# Designing a minibinder against methylmalonyl-CoA epimerase

The target is methylmalonyl-CoA epimerase from Chloroflexota. Its binding site spans strands, helices and loops, mixing nonpolar patches with charged side chains.

Target sequence: MPFKIDHIAIVVENIEDALHVYRDALGLPLERIEDVPIEGVRTAFLPLPNGGGEIELVQPTQPDTGVAKFLRKRGEGIHHICLTVNDIEAAMRTLSARGLQVLEETPRLGAQGQKYVFIHPKSAHGVLLELYEKPE

Starting binder, 81 residues: NISPEEEVKYQIKLLKDLKKDVDDKKLKKEIDKFIKKAEKELEKIKKSDLSKEDKEEEYRKLANGLKMNYKAFLSEYLMNQ

This is the structural model for those sequences.
């Protein structure tokens, strides 16, 4: 059951400072920055080559948000990793049998009808894992 | 498929469901304040003079921000259990 990376979300204090690493040093292209002021979040999207997923740099811009709380409590770092699978129900059964805490008994549905689930971060050394169904 | 406006409502519902599960009073209050801000913004977009196309873009942005903050609140809740 092969997993592929959809995205890695990294909370940072300042996107422009982080771009010195991810865009300038590592050479990843900056596709766009999306600012959602009322939600207190800015996100920079940096796709990896050959369909290898993308880096999402997430900057809190207001103090009373979940992202801001993460930054205050844990500092900069990876917030979550989203992986894709062909068959999410099969993945849920397999991962549960291997001892991971799959949060949902049935997949959630996103806006585009896509199926997804979360894995408890204590199963993954403190990282929230998201599984996203993407049929080949 | 649901509209971008319906996506916002769905994301707000997820936050409300999470709030019900949270026992920590401080976190519950933080999530509640966040929900109320999102509800006000949803209504503001709905009542605005923006074209239908521009409203849908604002809803999409709002939904994306809600998704990110939902994951952040969820992770905080789960790690504190």
């Amino acid at each position: 059951m092969p997993f592929k990376i959809d995205h890695i979300a990294i909370v940072v204090e300042n996107i422009e400072d982080a771009l010195h690493v991810y865009r300038d040093a590592l050479g990843l292209p900056l596709e766009r920055i999306e600012d959602v002021p009322i939600e207190g979040v800015r996100t920079a999207f940096l796709p990896l080559p050959n369909g290898g997923g993308e880096i999402e740099l997430v900057q809190p811009t207001q103090p009373d948000t979940g992202v801001a709380k993460f930054l205050r409590k844990r500092g900069e770092g990876i917030h979550h990793i989203c992986l894709t699978v062909n068959d999410i129900e099969a993945a849920m059964r397999t991962l549960s049998a291997r001892g991971l805490q799959v949060l949902e008994e049935t997949p959630r549905l996103g806006a585009q009808g896509q199926k997804y689930v979360f894995i408890h971060p204590k199963s993954a050394h403190g990282v929230l894992l998201e599984l996203y169904e993407k049929p080949e | 498929n649901i509209s971008p406006e319906e996506e916002v409502k769905y994301q707000i519902k997820l936050l409300k469901d999470l709030k019900k599960d949270v026992d920590d009073k401080k976190l519950k209050k933080e999530i509640d304040k966040f929900i109320k801000k999102a509800e006000k913004e949803l209504e503001k977009i709905k009542k605005s003079d923006l074209s239908k196309e521009d409203k849908e873009e604002e809803y999409r942005k709002l939904a994306n921000g809600l998704k990110m903050n939902y994951k952040a609140f969820l992770s905080e809740y789960l790690m504190n259990q």

The binder meets the site mainly through its third helix. Each design is made from the incumbent, the best so far, and compared with it. All structures and binding effects here are computed predictions, not measurements.

## M79Q and N80W

Would replacing the incumbent with the M79Q, N80W design improve binding?

No, it is a predicted setback. Near the end of helix 3, M79 lies against target R74, P121, K122 and G126, whereas glutamine only grazes R74. Tryptophan at 80 engages no more than asparagine does, so the lost packing apparently goes uncompensated.

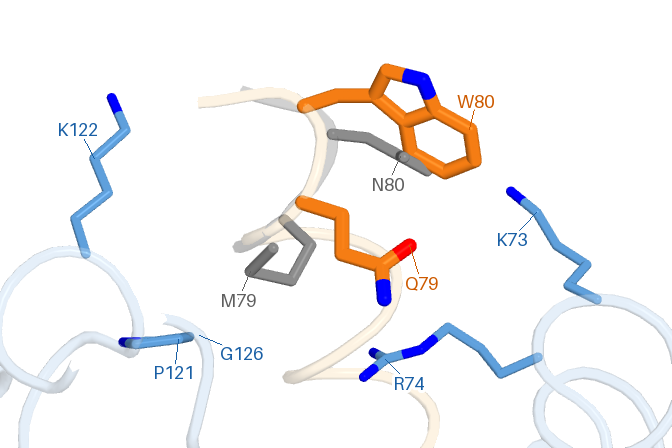
M79Q and N80W, with old side chains gray, new ones orange, and target K73, R74, P121, K122 and G126 blue. In every panel, a dashed line is a polar contact in that particular model; the text follows the consensus of the predictions, so the two can differ.

## K61E and M68D

Does the K61E, M68D design gain or lose affinity?

It loses a great deal of predicted affinity. In mid-helix 3, M68 nestles among target V58, V67, H79 and H80. Aspartate gives up that packing and brings charge into a largely nonpolar pocket. K61E loses contact with target E34, so both swaps may hurt.

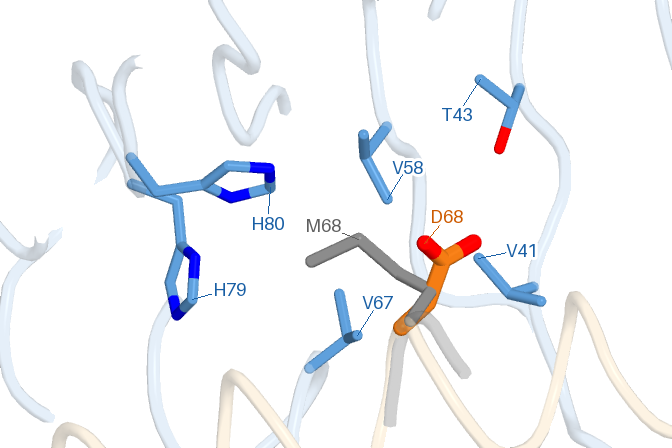
M68D among target V58, V67, H79 and H80.

## G65A and S75Q

Is it true that G65A with S75Q would leave binding unaffected?

Yes, predicted binding is essentially unaffected. On helix 3, alanine adds packing against target V36 and E39, while glutamine outreaches serine to hydrogen-bond with target R74 and H79. Binder N64 loses its bond to target E34, and the extra contacts bring no clear benefit.

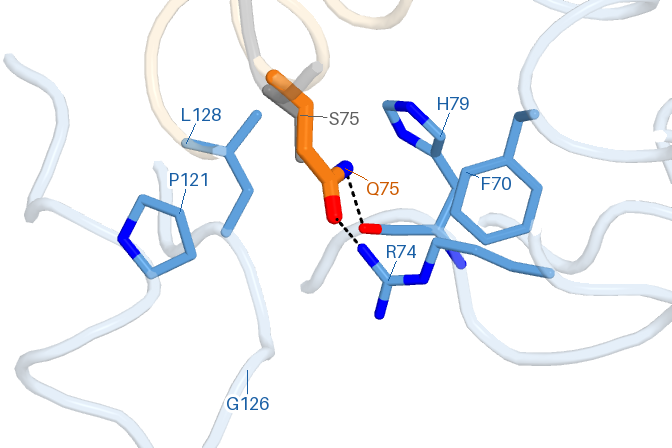
S75Q beside target F70, R74, H79 and L128.

## L27M and K33E

What's the verdict on L27M with K33E?

Neutral: modelled binding is unchanged. These helix 2 swaps remove L27's packing against target K69 and K33's salt bridge to target D64, suggesting that both contacts are dispensable.

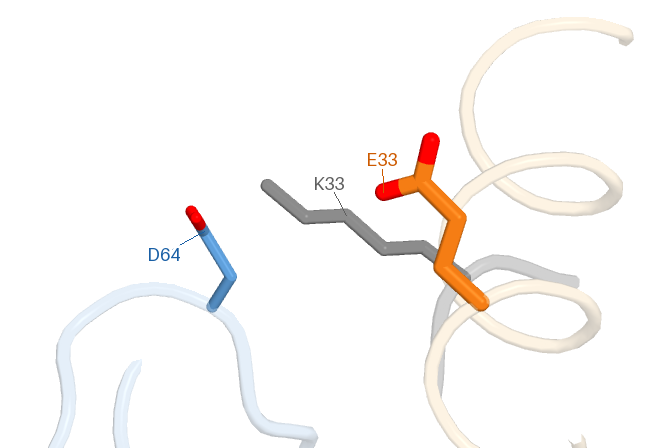
K33E near target D64.

## E7V and G65K

Would E7V with G65K make the binder better?

Probably not; it looks far worse in the prediction. Valine on helix 1 loses glutamate's hydrogen bond to the target A111 backbone. Lysine at 65 reaches target E39 and Q62, but its bulk may crowd a spot where glycine allows a close approach.

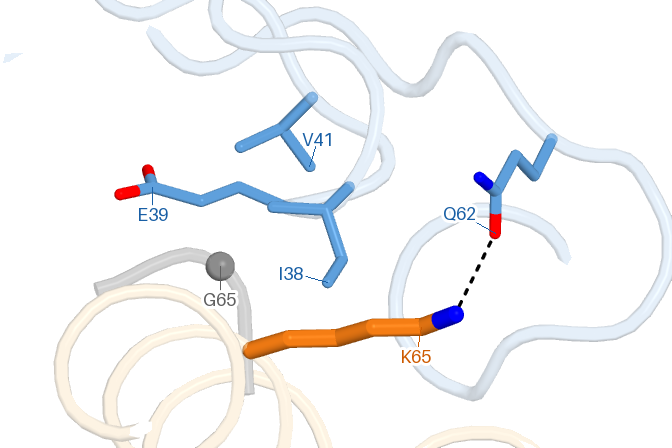
G65K beside target I38, E39, V41 and Q62.

## L78T and Q81S

Would trading the incumbent for the L78T, Q81S design improve binding?

No, it is a large computed setback. At the binder's tail, L78 rests against target L103, H120 and P121, and the smaller, more polar threonine loses L103. Serine drops Q81's hydrogen bonds to target H120 and K122. Either loss could loosen this end.

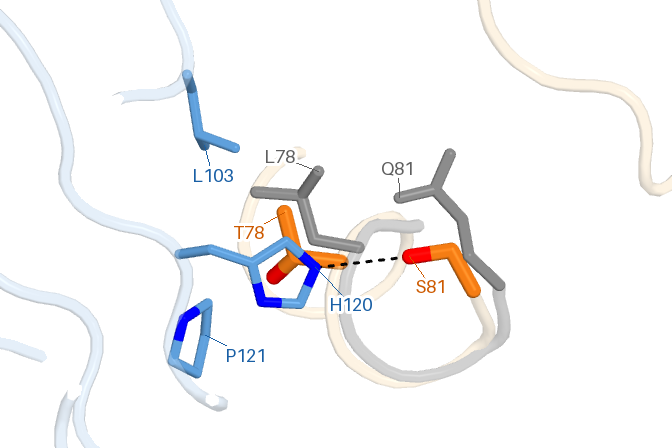
L78T and Q81S near target L103, H120 and P121.

## I2E and E41D

Is affinity gained or lost with I2E and E41D?

Neither; predicted affinity is about the same. Binder position 2 loses its backbone hydrogen bond to target A111. On helix 2, aspartate keeps contact with target I38 but sits near the like charge of E39. Both changes seem tolerated.

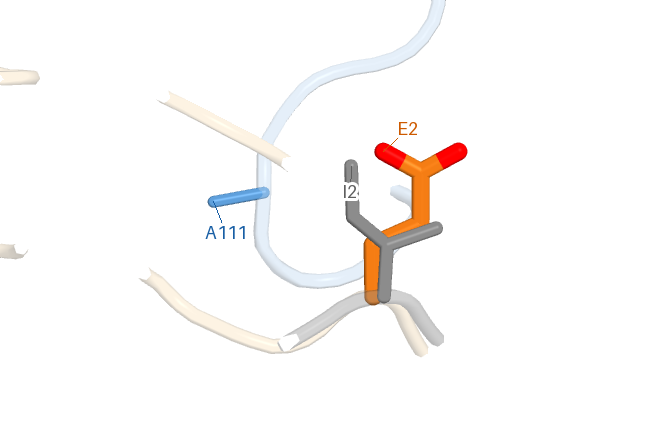
I2E near target A111.

## E7V and E76D

Is it true that E7V with E76D would leave binding as it is?

Yes, essentially no change is expected. Aspartate keeps E76's salt bridge to target K73 and adds one to K69, while valine again loses the bond to target A111. Since E7V is tolerated here, G65K is the likelier cause of the earlier drop.

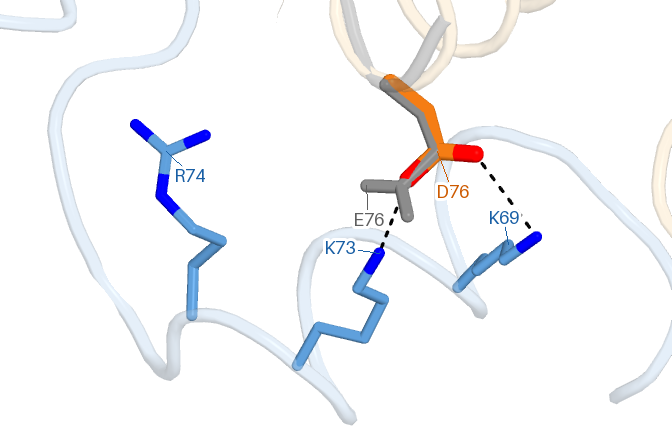
E76D facing target K69, K73 and R74.

## M68W and F73Y

What's the verdict on M68W with F73Y?

Unfavourable, with weaker predicted binding. Tryptophan reaches target A9 and V11 but loses methionine's contact with V67. Tyrosine keeps F73's packing and adds a hydrogen bond to the target G66 backbone. The contacts don't explain the decline, though tryptophan may be too bulky.

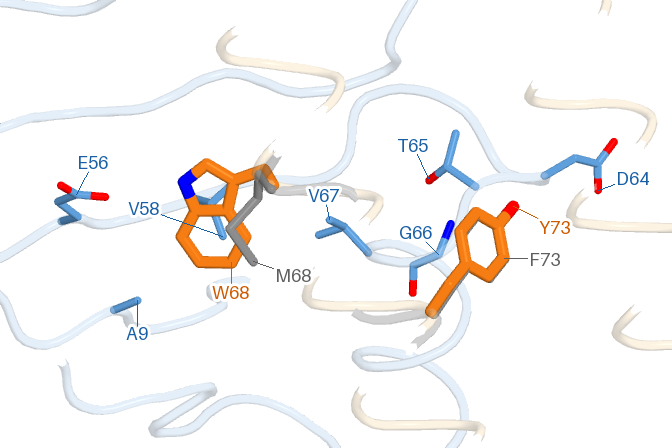
M68W and F73Y among target A9, V58, T65, G66 and V67.

## L62M and M68V

Would L62M with M68V make a better binder?

Probably not; computed binding looks unchanged, and the starting design remains the incumbent. Position 62 still meets target E39. Valine loses target H79 and H80 but packs against V41, V58 and V67, suggesting that a smaller nonpolar side chain can serve this pocket.

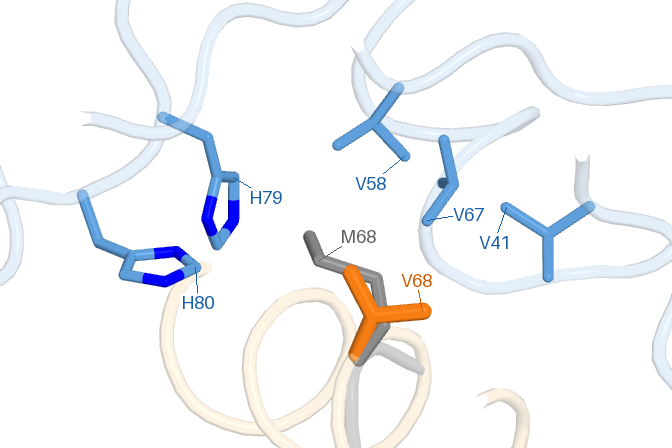
M68V among target V41, V58, V67, H79 and H80.

## G65A and S75H

Would replacing the incumbent with the G65A, S75H design improve binding?

Yes, it is a predicted improvement, and both swaps carry forward. Alanine again meets target V36 and E39. Where serine makes only glancing contact, histidine settles against target F70, R74, H79 and P121 and hydrogen-bonds to the G126 backbone.

This design differs from G65A with S75Q only at position 75, so histidine accounts for the advantage over glutamine, perhaps because its flat ring fits better. Alanine's own contribution remains unknown.

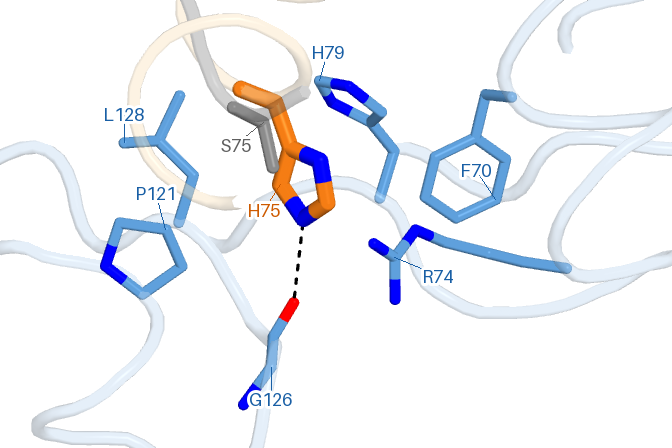
S75H among target F70, R74, H79, P121 and G126.

## L78V and M79K

Does the L78V, M79K design gain or lose affinity?

It loses heavily in predicted affinity. Valine keeps leucine's partners, but lysine loses methionine's contact with target K122 and brings positive charge to an already basic patch. Binder H75 also loses its bond to target G126, so the disturbance may spread along the helix.

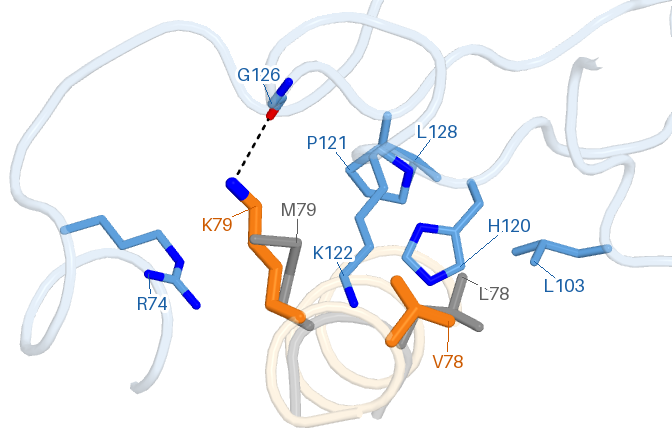
L78V and M79K near target R74, L103, H120, P121 and K122.

## Y10F and N69K

Is it true that Y10F with N69K would leave binding unaffected?

No, modelled binding drops sharply. Binder N69 hydrogen-bonds to the target backbone at E39, G66 and V67. Lysine, which cannot both donate and accept as an amide does, keeps only the E39 bond. On helix 1, Y10F removes a hydroxyl bonded to the target L109 backbone. This design alone cannot separate the effects.

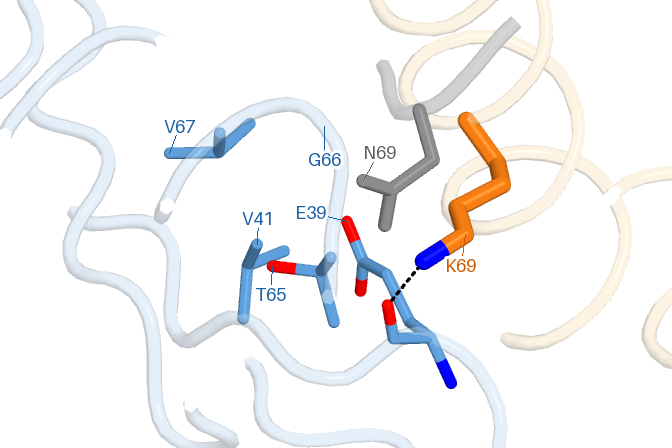
N69K beside target E39, G66 and V67.

## Y10F and E41H

What's the verdict on Y10F with E41H?

Favourable: predicted binding improves, and both swaps join the incumbent. Phenylalanine loses the bond to target L109 but stays against G110 and A111. Histidine keeps contact with target I38 and adds packing and a hydrogen bond with E39.

Replacing an acid with a hydrogen-bond donor beside that glutamate plausibly helps, though neither swap is tested alone. Y10F's presence here also points to N69K as the previous design's problem.

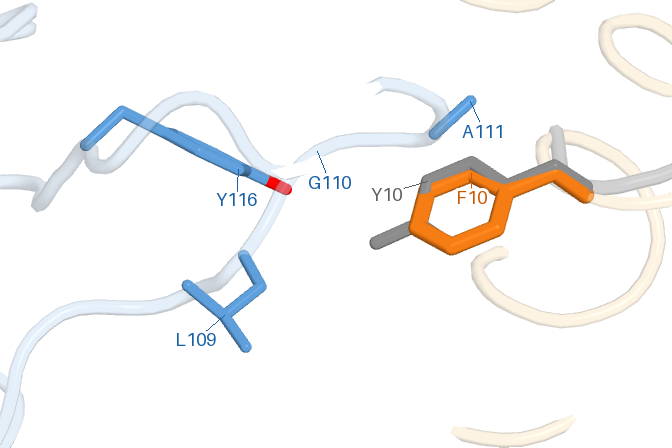
Y10F near target L109, G110, A111 and Y116.

## L27M and E76K

Would L27M with E76K make the binder better?

Probably not; predicted binding looks unchanged. Position 27 has little contact either way. Lysine at 76 gives up the salt bridge to target K73 and sits near target K69. That sounds costly, but solvent may screen these charges.

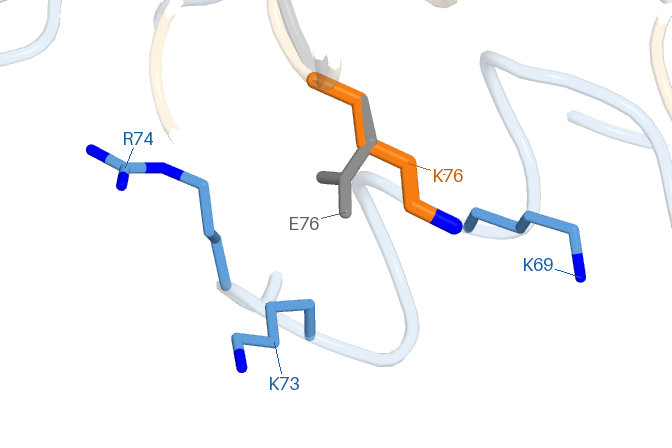
E76K facing target K69, K73 and R74.

## H41G and A72K

Would trading the incumbent for the H41G, A72K design improve binding?

No, it is a large predicted setback. Glycine loses histidine's hold on target I38 and E39 and may destabilise helix 2. A72 sits against target G66 and V67, and lysine extends to F70 and H79, possibly forcing bulk and charge into a tight space. Either swap could be responsible.

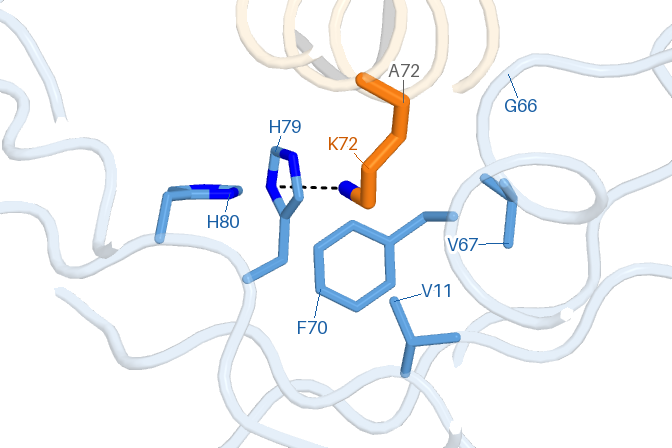
A72K among target G66, V67, F70 and H79.

## What this target wants from a binder

The best design carries Y10F, E41H, G65A and S75H. It is predicted to bind far better than the start, with a confidently modelled interface.

Final sequence: NISPEEEVKFQIKLLKDLKKDVDDKKLKKEIDKFIKKAEKHLEKIKKSDLSKEDKEEEYRKLANALKMNYKAFLHEYLMNQ

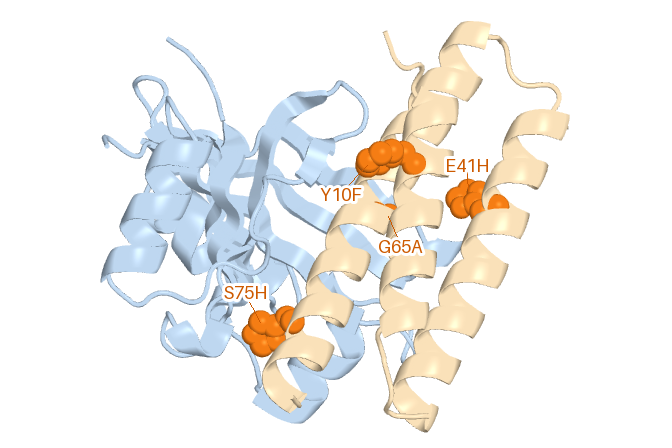
The final complex, with the target pale blue, the binder pale orange and side chains that differ from the start as orange spheres.

The predictions favour an interface carried by binder helix 3. They prefer a small residue at 65, methionine or valine at 68, and histidine at 75 against target F70, R74, H79 and P121. They support keeping N69 for its bonds to the target backbone, a compact A72, nonpolar L78 and M79, and hydrogen-bonding Q81. Elsewhere, they favour H41 beside target E39, together with F10. Because the swaps come in pairs, most of these preferences are inferences.

The designs predicted to fare worst put lysine at 65, 69, 72 or 79, place aspartate at 68, or shorten L78. Charge reversals at binder 33 and 76 appear tolerated, so close fit and hydrogen bonds to the target backbone seem to matter more than those salt bridges.